Biochemist: What is the starting design, and how does it sit? The target is a capsid protein, or possibly one domain of it, from unclassified RNA viruses ShiM-2016: MSTFSSLVIGSNTFIPTAPGYYSLSTRGFSDPRNQIKISGGKFNAKTGRVTAAVSRLWETDVTVAGLPVRSAAEVAIIMTLGRGITATNADVLLSDLNTLLDPARLDQILQGGF

The starting minibinder has 81 residues: SFEEAEKKFLEFAKEEGGGKVFFIEENGKLALVQQNIKVEDGILYNVSIVDEKFKVLLNVKVVLKSEKEMREFVKKLLKSH

Modelled complex:
Amino acid sequence: MSTFSSLVIGSNTFIPTAPGYYSLSTRGFSDPRNQIKISGGKFNAKTGRVTAAVSRLWETDVTVAGLPVRSAAEVAIIMTLGRGITATNADVLLSDLNTLLDPARLDQILQGGF
Amino acid sequence: SFEEAEKKFLEFAKEEGGGKVFFIEENGKLALVQQNIKVEDGILYNVSIVDEKFKVLLNVKVVLKSEKEMREFVKKLLKSH
């Protein structure tokens, strides 16, 4: 059973379809996938670490060399939080990465920049 | 073809959480139906009406009390469409 009944991002609502999986509420047959996956925190008692992940999958139909192709994008955030690290601490790191990854920098990185 | 449409719909149903799948034909039209999840007011069904070339004419999500109600709803929809 998924922890959340629905996830709202802007005007889009994602409803649970399986444990940890959420699908766009308006997706019908033959529509591209539009999903969120949440892998809940797994605690390691020996190290005190918690690992969790959130991913966003978005498919769209594009034209490649005159042919229709269903293409996909997936972005995932994987969190490994050591002993004593709080959710508030993790939020600062997420904010830092969001600030870092403006469109121009994203483009440079996608083209192979490091 | 029906075999291709069937395969694609089964894949869709799996992506949308699994559940029972039904193929209901009326007046030469076909409905592809997925019984999804129980909700407060019944069972959520994903219903897709396709033409003879298996192109989607209509997608609708509906909450119904039973498989019997679903079949009645779908047959009415196929007759009116």
């Amino acid at each position: 059973m998924s922890t959340f009944s629905s996830l709202v991002i802007g005007s889009n609502t994602f409803i649970p379809t399986a444990p940890g999986y959420y699908s766009l509420s308006t997706r019908g047959f033959s529509d591209p996938r539009n999903q969120i996956k949440i892998s809940g925190g797994k605690f390691n008692a020996k190290t005190g670490r918690v690992t969790a992940a959130v991913s966003r999958l978005w498919e769209t139909d594009v034209t490649v060399a005159g042919l229709p192709v269903r293409s996909a994008a997936e972005v995932a955030i994987i969190m490994t939080l050591g002993r004593g690290i709080t959710a508030t601490n993790a939020d600062v790191l997420l904010s830092d990465l969001n600030t870092l990854l403006d469109p121009a920098r994203l483009d440079q990185i996608l083209q192979g920049g490091f | 073809s029906f075999e291709e449409a069937e395969k694609k719909f089964l894949e869709f149903a799996k992506e949308e959480g699994g559940g029972k799948v039904f193929f209901i034909e009326e007046n030469g039209k076909l409905a592809l139906v997925q019984q999804n999840i129980k909700v407060e007011d019944g069972i959520l069904y994903n219903v897709s009406i396709v033409d003879e070339k298996f192109k989607v004419l209509l997608n609708v999500k509906v909450v119904l009390k039973s498989e019997k109600e679903m079949r009645e709803f779908v047959k009415k929809l196929l007759k009116s469409h």

Structural biologist: It gathers around a target loop carrying F29. The binder's K8, F9, F12, L32, S48 and V56 pack against that ring, while its N59 and K61 hydrogen-bond to the loop's backbone. Its E15 and E16 form salt bridges with the target's R27, and E15 also pairs with R33. Every structure and outcome here comes from computation, not from an assay.

Biochemist: The binder's E16, in the first helix, pairs with target R27 and hydrogen-bonds to S23. Does E16N improve predicted binding?

Structural biologist: No, it makes it far worse, and the mutant has no reliable pose. Asparagine is shorter and uncharged, so it probably cannot replace the salt bridge.

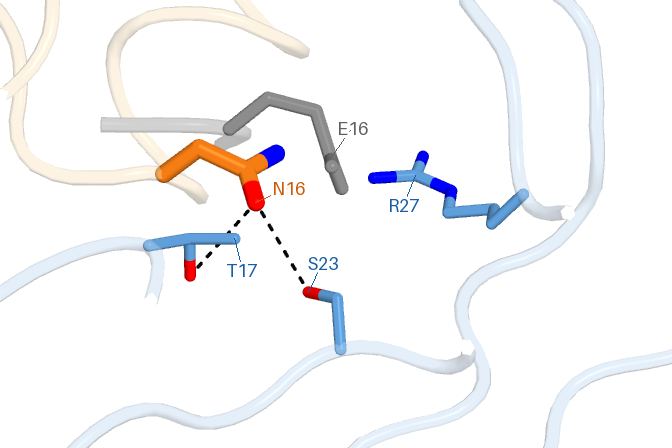
E16N near target T17, S23 and R27, with the old side chain gray, the new one orange and target residues blue. Throughout, dashed lines are the polar contacts of just the one model drawn; only those that persist from model to model count as bonds in the text.

Biochemist: E16L puts leucine at that same spot beside S23 and R27. Is it predicted to bind worse than the best design so far?

Structural biologist: Yes, far worse, again with no dependable placement. Leucine offers neither a charge nor a side-chain hydrogen bond, which likely leaves both partners unsatisfied.

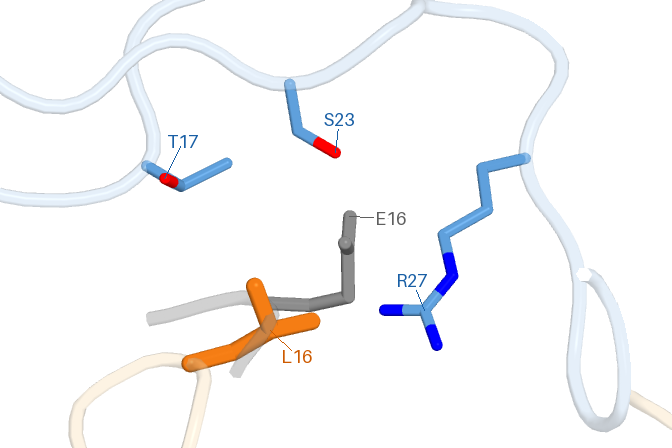
E16L laid onto the earlier design's pose, with target T17, S23 and R27.

Biochemist: The binder's N36, in the second strand, makes no lasting contact. Does N36Y reduce predicted affinity?

Structural biologist: No, it seems to rise greatly, so this becomes the best design so far. Tyrosine lies against target T17. Binder E16 also gains packing and a backbone hydrogen bond with T17, and binder I37 meets P16. The broad ring plausibly extends the interface onto this target strand.

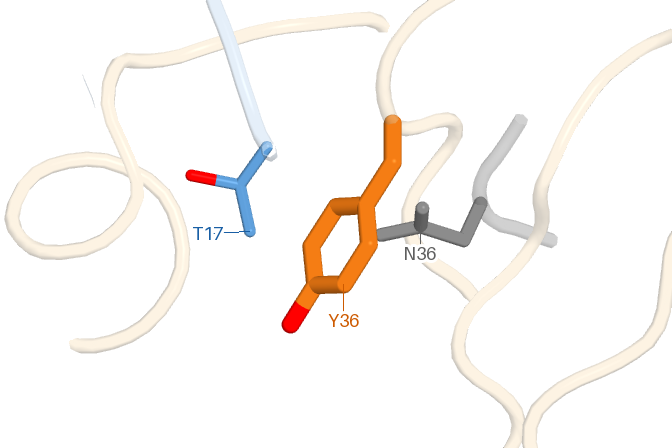
N36Y with target T17.

Biochemist: With Y36 in place, the binder's loop residue G17 just grazes target A18 and Y21. How would you characterise G17W?

Structural biologist: Predicted binding is severely impaired, and no convincing pose emerges. There may be no room for tryptophan, or the loop may need glycine's backbone freedom.

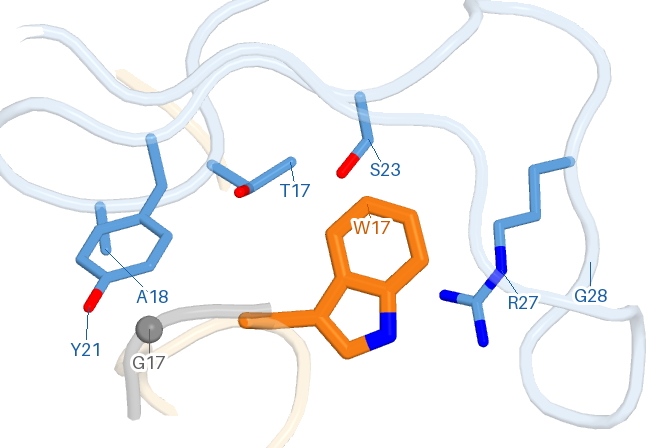
G17W with target T17, A18, Y21, S23, R27 and G28.

Biochemist: The binder's L32, in the second strand, rests against target F29. Would L32I be worth keeping?

Structural biologist: No, predicted binding declines. Isoleucine loses steady contact with F29, as does binder S48, although K61 picks up target S25. Branching closer to the backbone probably puts the bulk in the wrong place for the ring.

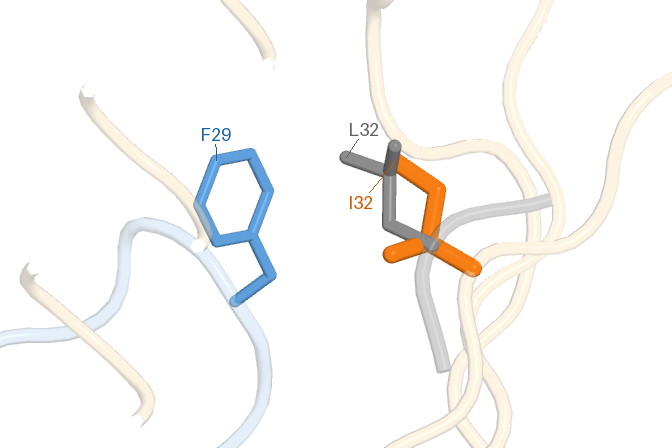
L32I with target F29.

Biochemist: K8, in the binder's first helix, also leans on F29. Does K8I improve predicted binding?

Structural biologist: No, it makes it worse. Isoleucine still touches F29, but S48 again loses it while K61 gains S25. Lysine's long, flexible chain may fit the ring's edge better, though the contacts don't settle that.

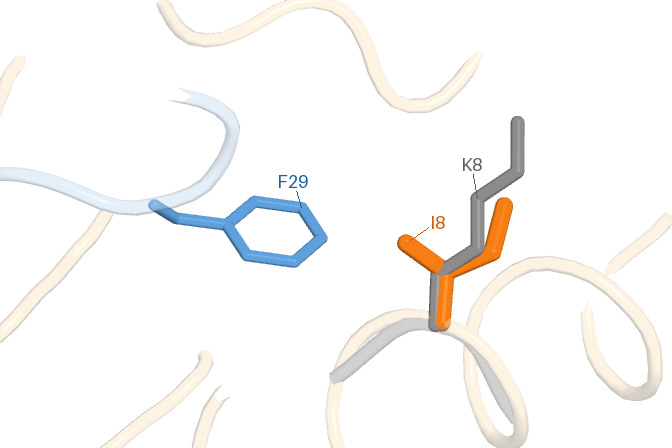
K8I with target F29.

Biochemist: V74, in the binder's second helix, has no consistent contact with the target. Is V74A predicted to be worse than the best design so far?

Structural biologist: No, it's better, and it is carried forward. Alanine makes no steady contact either, but binder V50 and F54 now meet F29 while V56 lets go. The smaller side chain may let the binder repack around the ring, an indirect effect.

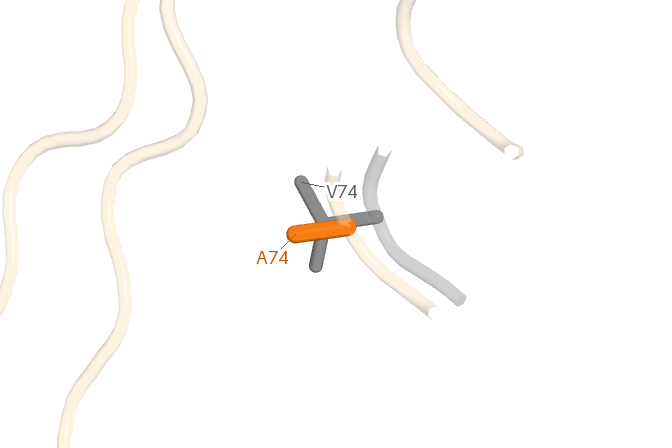
V74A, with no target residue close enough to be drawn.

Biochemist: The design now has Y36 and A74. Its I37, in the second strand, touches target P16. Does I37V reduce predicted affinity?

Structural biologist: No, it seems to increase, and we keep the edit. Valine contacts target F4 and A18 as well as P16. Binder K38 meets T3 and forms a backbone-to-backbone hydrogen bond with F4, and binder L44 reaches I15. Two hydrogen bonds go, from E16 to target Q35 and from K61 to the S25 backbone. Removing one carbon apparently lets this edge nestle against the target's N-terminal stretch.

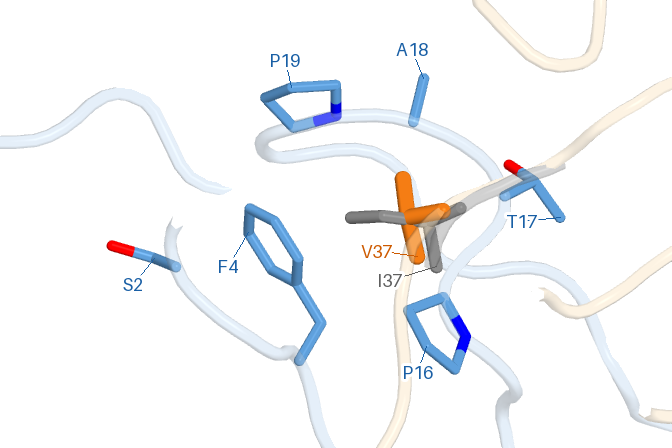
I37V with target S2, F4, P16, T17, A18 and P19.

Biochemist: From that design, take S48, which touches target F29 from the binder's third strand. What is the outcome of S48Y?

Structural biologist: Impaired binding is predicted. Tyrosine packs against F29 and hydrogen-bonds to its backbone, but binder F12 and N59 lose G28, and L44 loses I15. The larger residue may buy its new bond by pushing the surrounding surfaces apart.

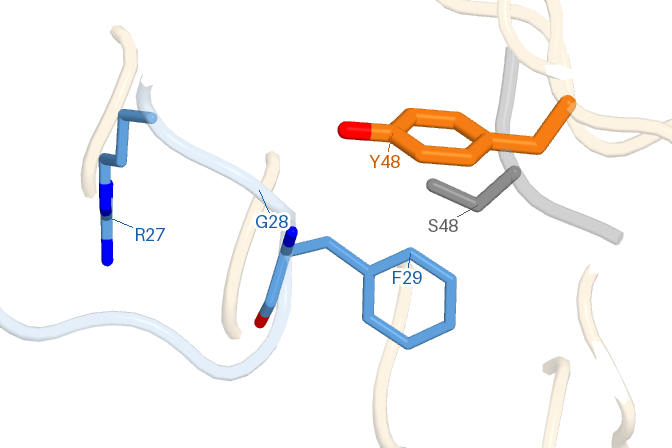
S48Y with target R27, G28 and F29.

Biochemist: The binder's F9, in the first helix, sits against F29 too. Would F9A be worth adopting?

Structural biologist: No, predicted binding falls sharply, and the complex has no trustworthy arrangement. Removing the ring probably takes away a wall of the F29 pocket, and may loosen the binder's own core.

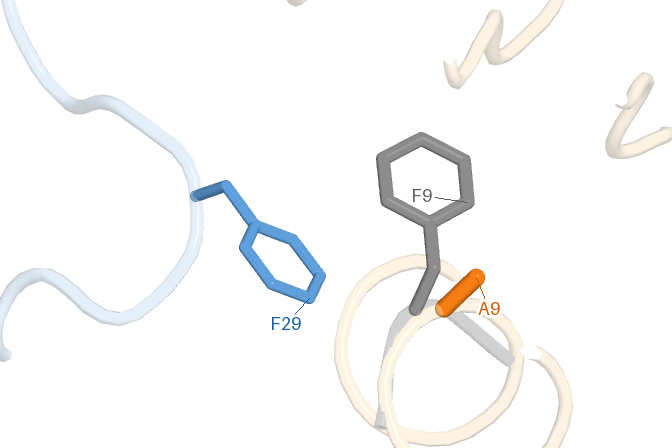
F9A with target F29.

Biochemist: The binder's Y36 now covers target I15 and T17. Does Y36M improve predicted binding?

Structural biologist: No, it makes it worse. Methionine holds only T17, and binder K38 loses T3, although E16 regains Q35 and N59 packs against F29. A flexible chain may support this edge less well than a flat ring.

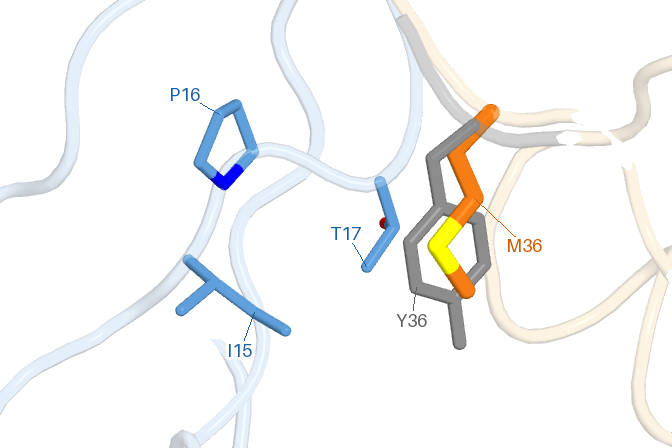
Y36M with target I15, P16 and T17.

Biochemist: F9I puts a branched hydrophobe where the binder's ring meets F29. Is it expected to be worse than the best design so far?

Structural biologist: Yes, far worse. Isoleucine still touches F29 and binder E16 gains its bond to Q35, but binder F54 loses F29. Taken with the alanine mutant, this suggests the position needs phenylalanine's size and shape, beyond being hydrophobic.

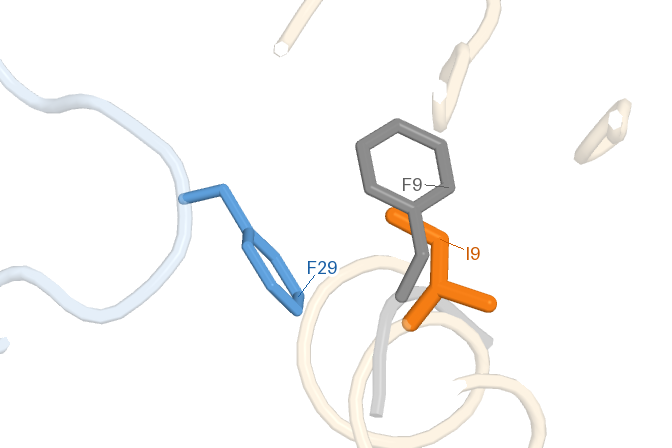
F9I with target F29.

Biochemist: Y36F removes the hydroxyl from the binder ring over I15 and T17. Does it reduce predicted affinity?

Structural biologist: No, it seems steady, and tyrosine stays. Phenylalanine keeps only T17, just as methionine does, so losing I15 alone doesn't explain methionine's decline. The ring appears to matter more than the hydroxyl.

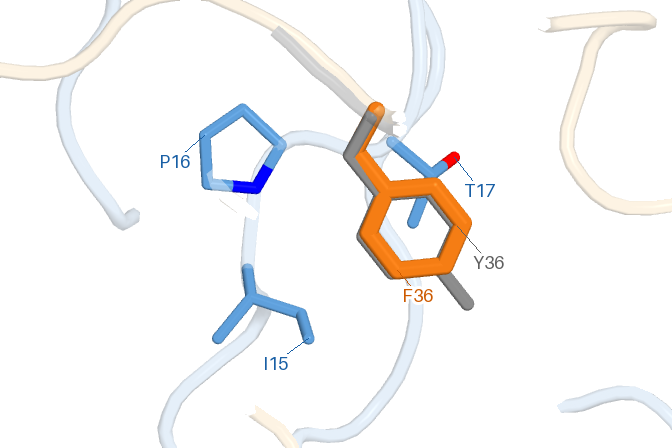
Y36F with target I15, P16 and T17.

Biochemist: F54, in a binder loop, lies against target F29. How would you characterise F54I?

Structural biologist: Predicted binding is essentially unchanged, so F54 remains. Isoleucine only brushes F29, and binder S48 loses its contact. Both contacts look dispensable, which also cautions against blaming the L32I and K8I declines on S48.

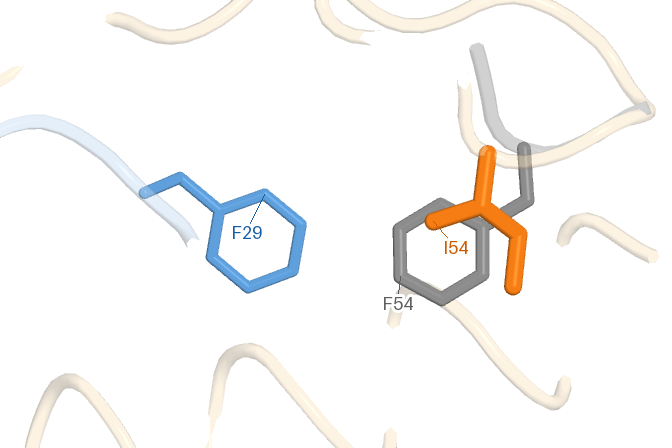
F54I with target F29.

Biochemist: The binder's V37 touches target F4, P16 and A18. Would V37P be worth keeping?

Structural biologist: No, predicted binding declines. Proline trades F4 for T17, binder K38 loses T3 and its backbone bond to F4, and L44 loses I15. K61 does regain the S25 backbone. Proline's constrained backbone likely distorts the strand and undoes what valine brings.

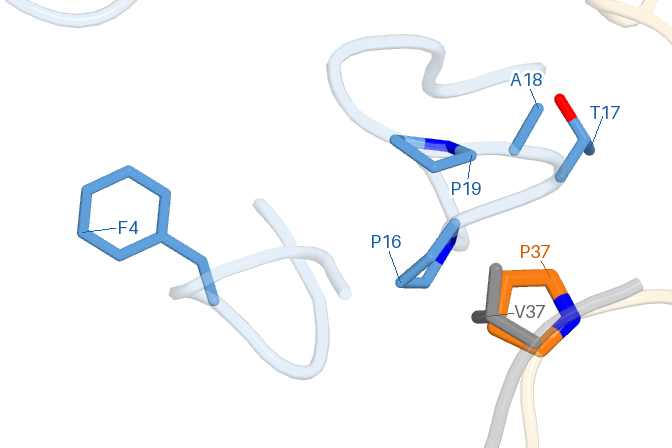
V37P with target F4, P16, T17, A18 and P19.

Biochemist: The binder's E16 now engages target T17 as well as S23 and R27. Does E16R improve predicted binding?

Structural biologist: No, it makes it far worse, with no credible pose. A positive charge probably repels R27. Asparagine, leucine and arginine all lack the carboxylate, the simplest explanation for their shared result.

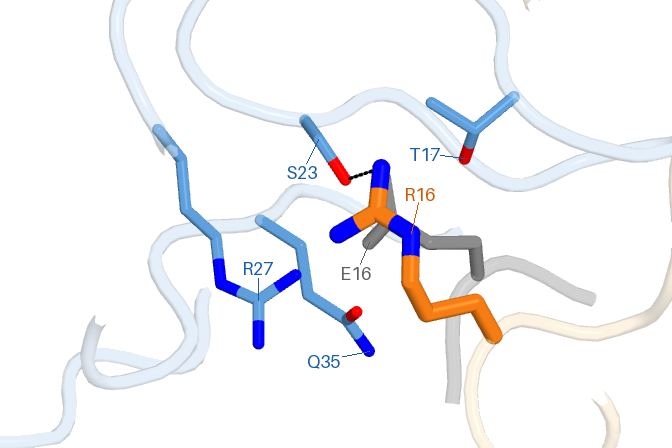
E16R with target T17, S23, R27 and Q35.

Biochemist: F12, in the binder's first helix, spans target R27, G28 and F29. Is F12Y predicted to be worse than the best design so far?

Structural biologist: Yes, worse. Tyrosine keeps all those contacts, but binder N59 loses its hydrogen bond to the F29 backbone. The added hydroxyl may crowd that spot.

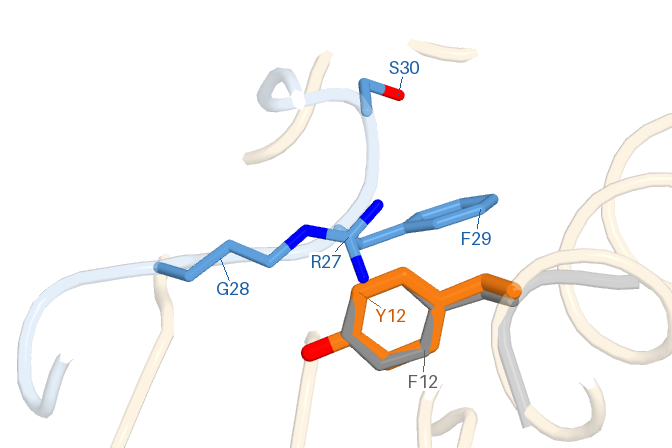
F12Y with target R27, G28, F29 and S30.

Biochemist: Which design comes out best overall?

Structural biologist: The one with N36Y, I37V and V74A. It has a confidently modelled interface and is predicted to bind far better than the start. Its sequence is: SFEEAEKKFLEFAKEEGGGKVFFIEENGKLALVQQYVKVEDGILYNVSIVDEKFKVLLNVKVVLKSEKEMREFAKKLLKSH

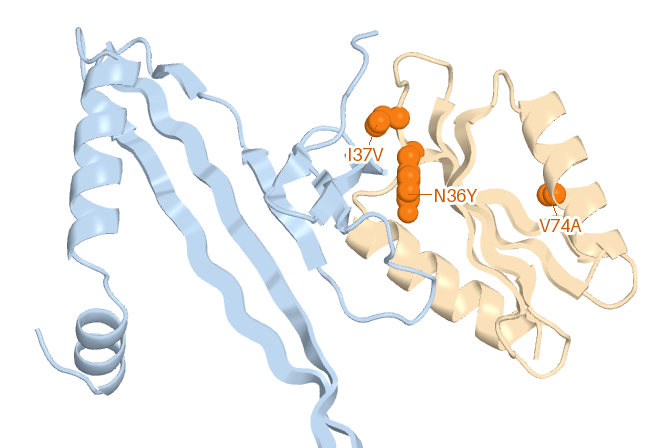
The whole final complex, with the target pale blue, the binder pale orange and the side chains that differ from the start as orange spheres.

Biochemist: So what does this target want from a binder?

Structural biologist: The predictions favor a close-fitting pocket for target F29, with phenylalanines at binder positions 9 and 12, leucine at 32, lysine at 8 and a small residue at 48, while 54 is more forgiving. Binder N59 and K61 hold that loop's backbone, and glutamate at 16 faces target R27 and S23. For the second patch, around target F4 and I15 through A18, they favor an aromatic ring at 36 and valine at 37, with K38 bonding to the F4 backbone. Away from the interface, alanine does better than valine at 74.

They disfavor removing the negative charge at 16, adding bulk at 17 or 48, a hydroxyl at 12, proline at 37, and isoleucine at 8, 9 or 32. Around F29, shape appears to count for more than hydrophobicity alone.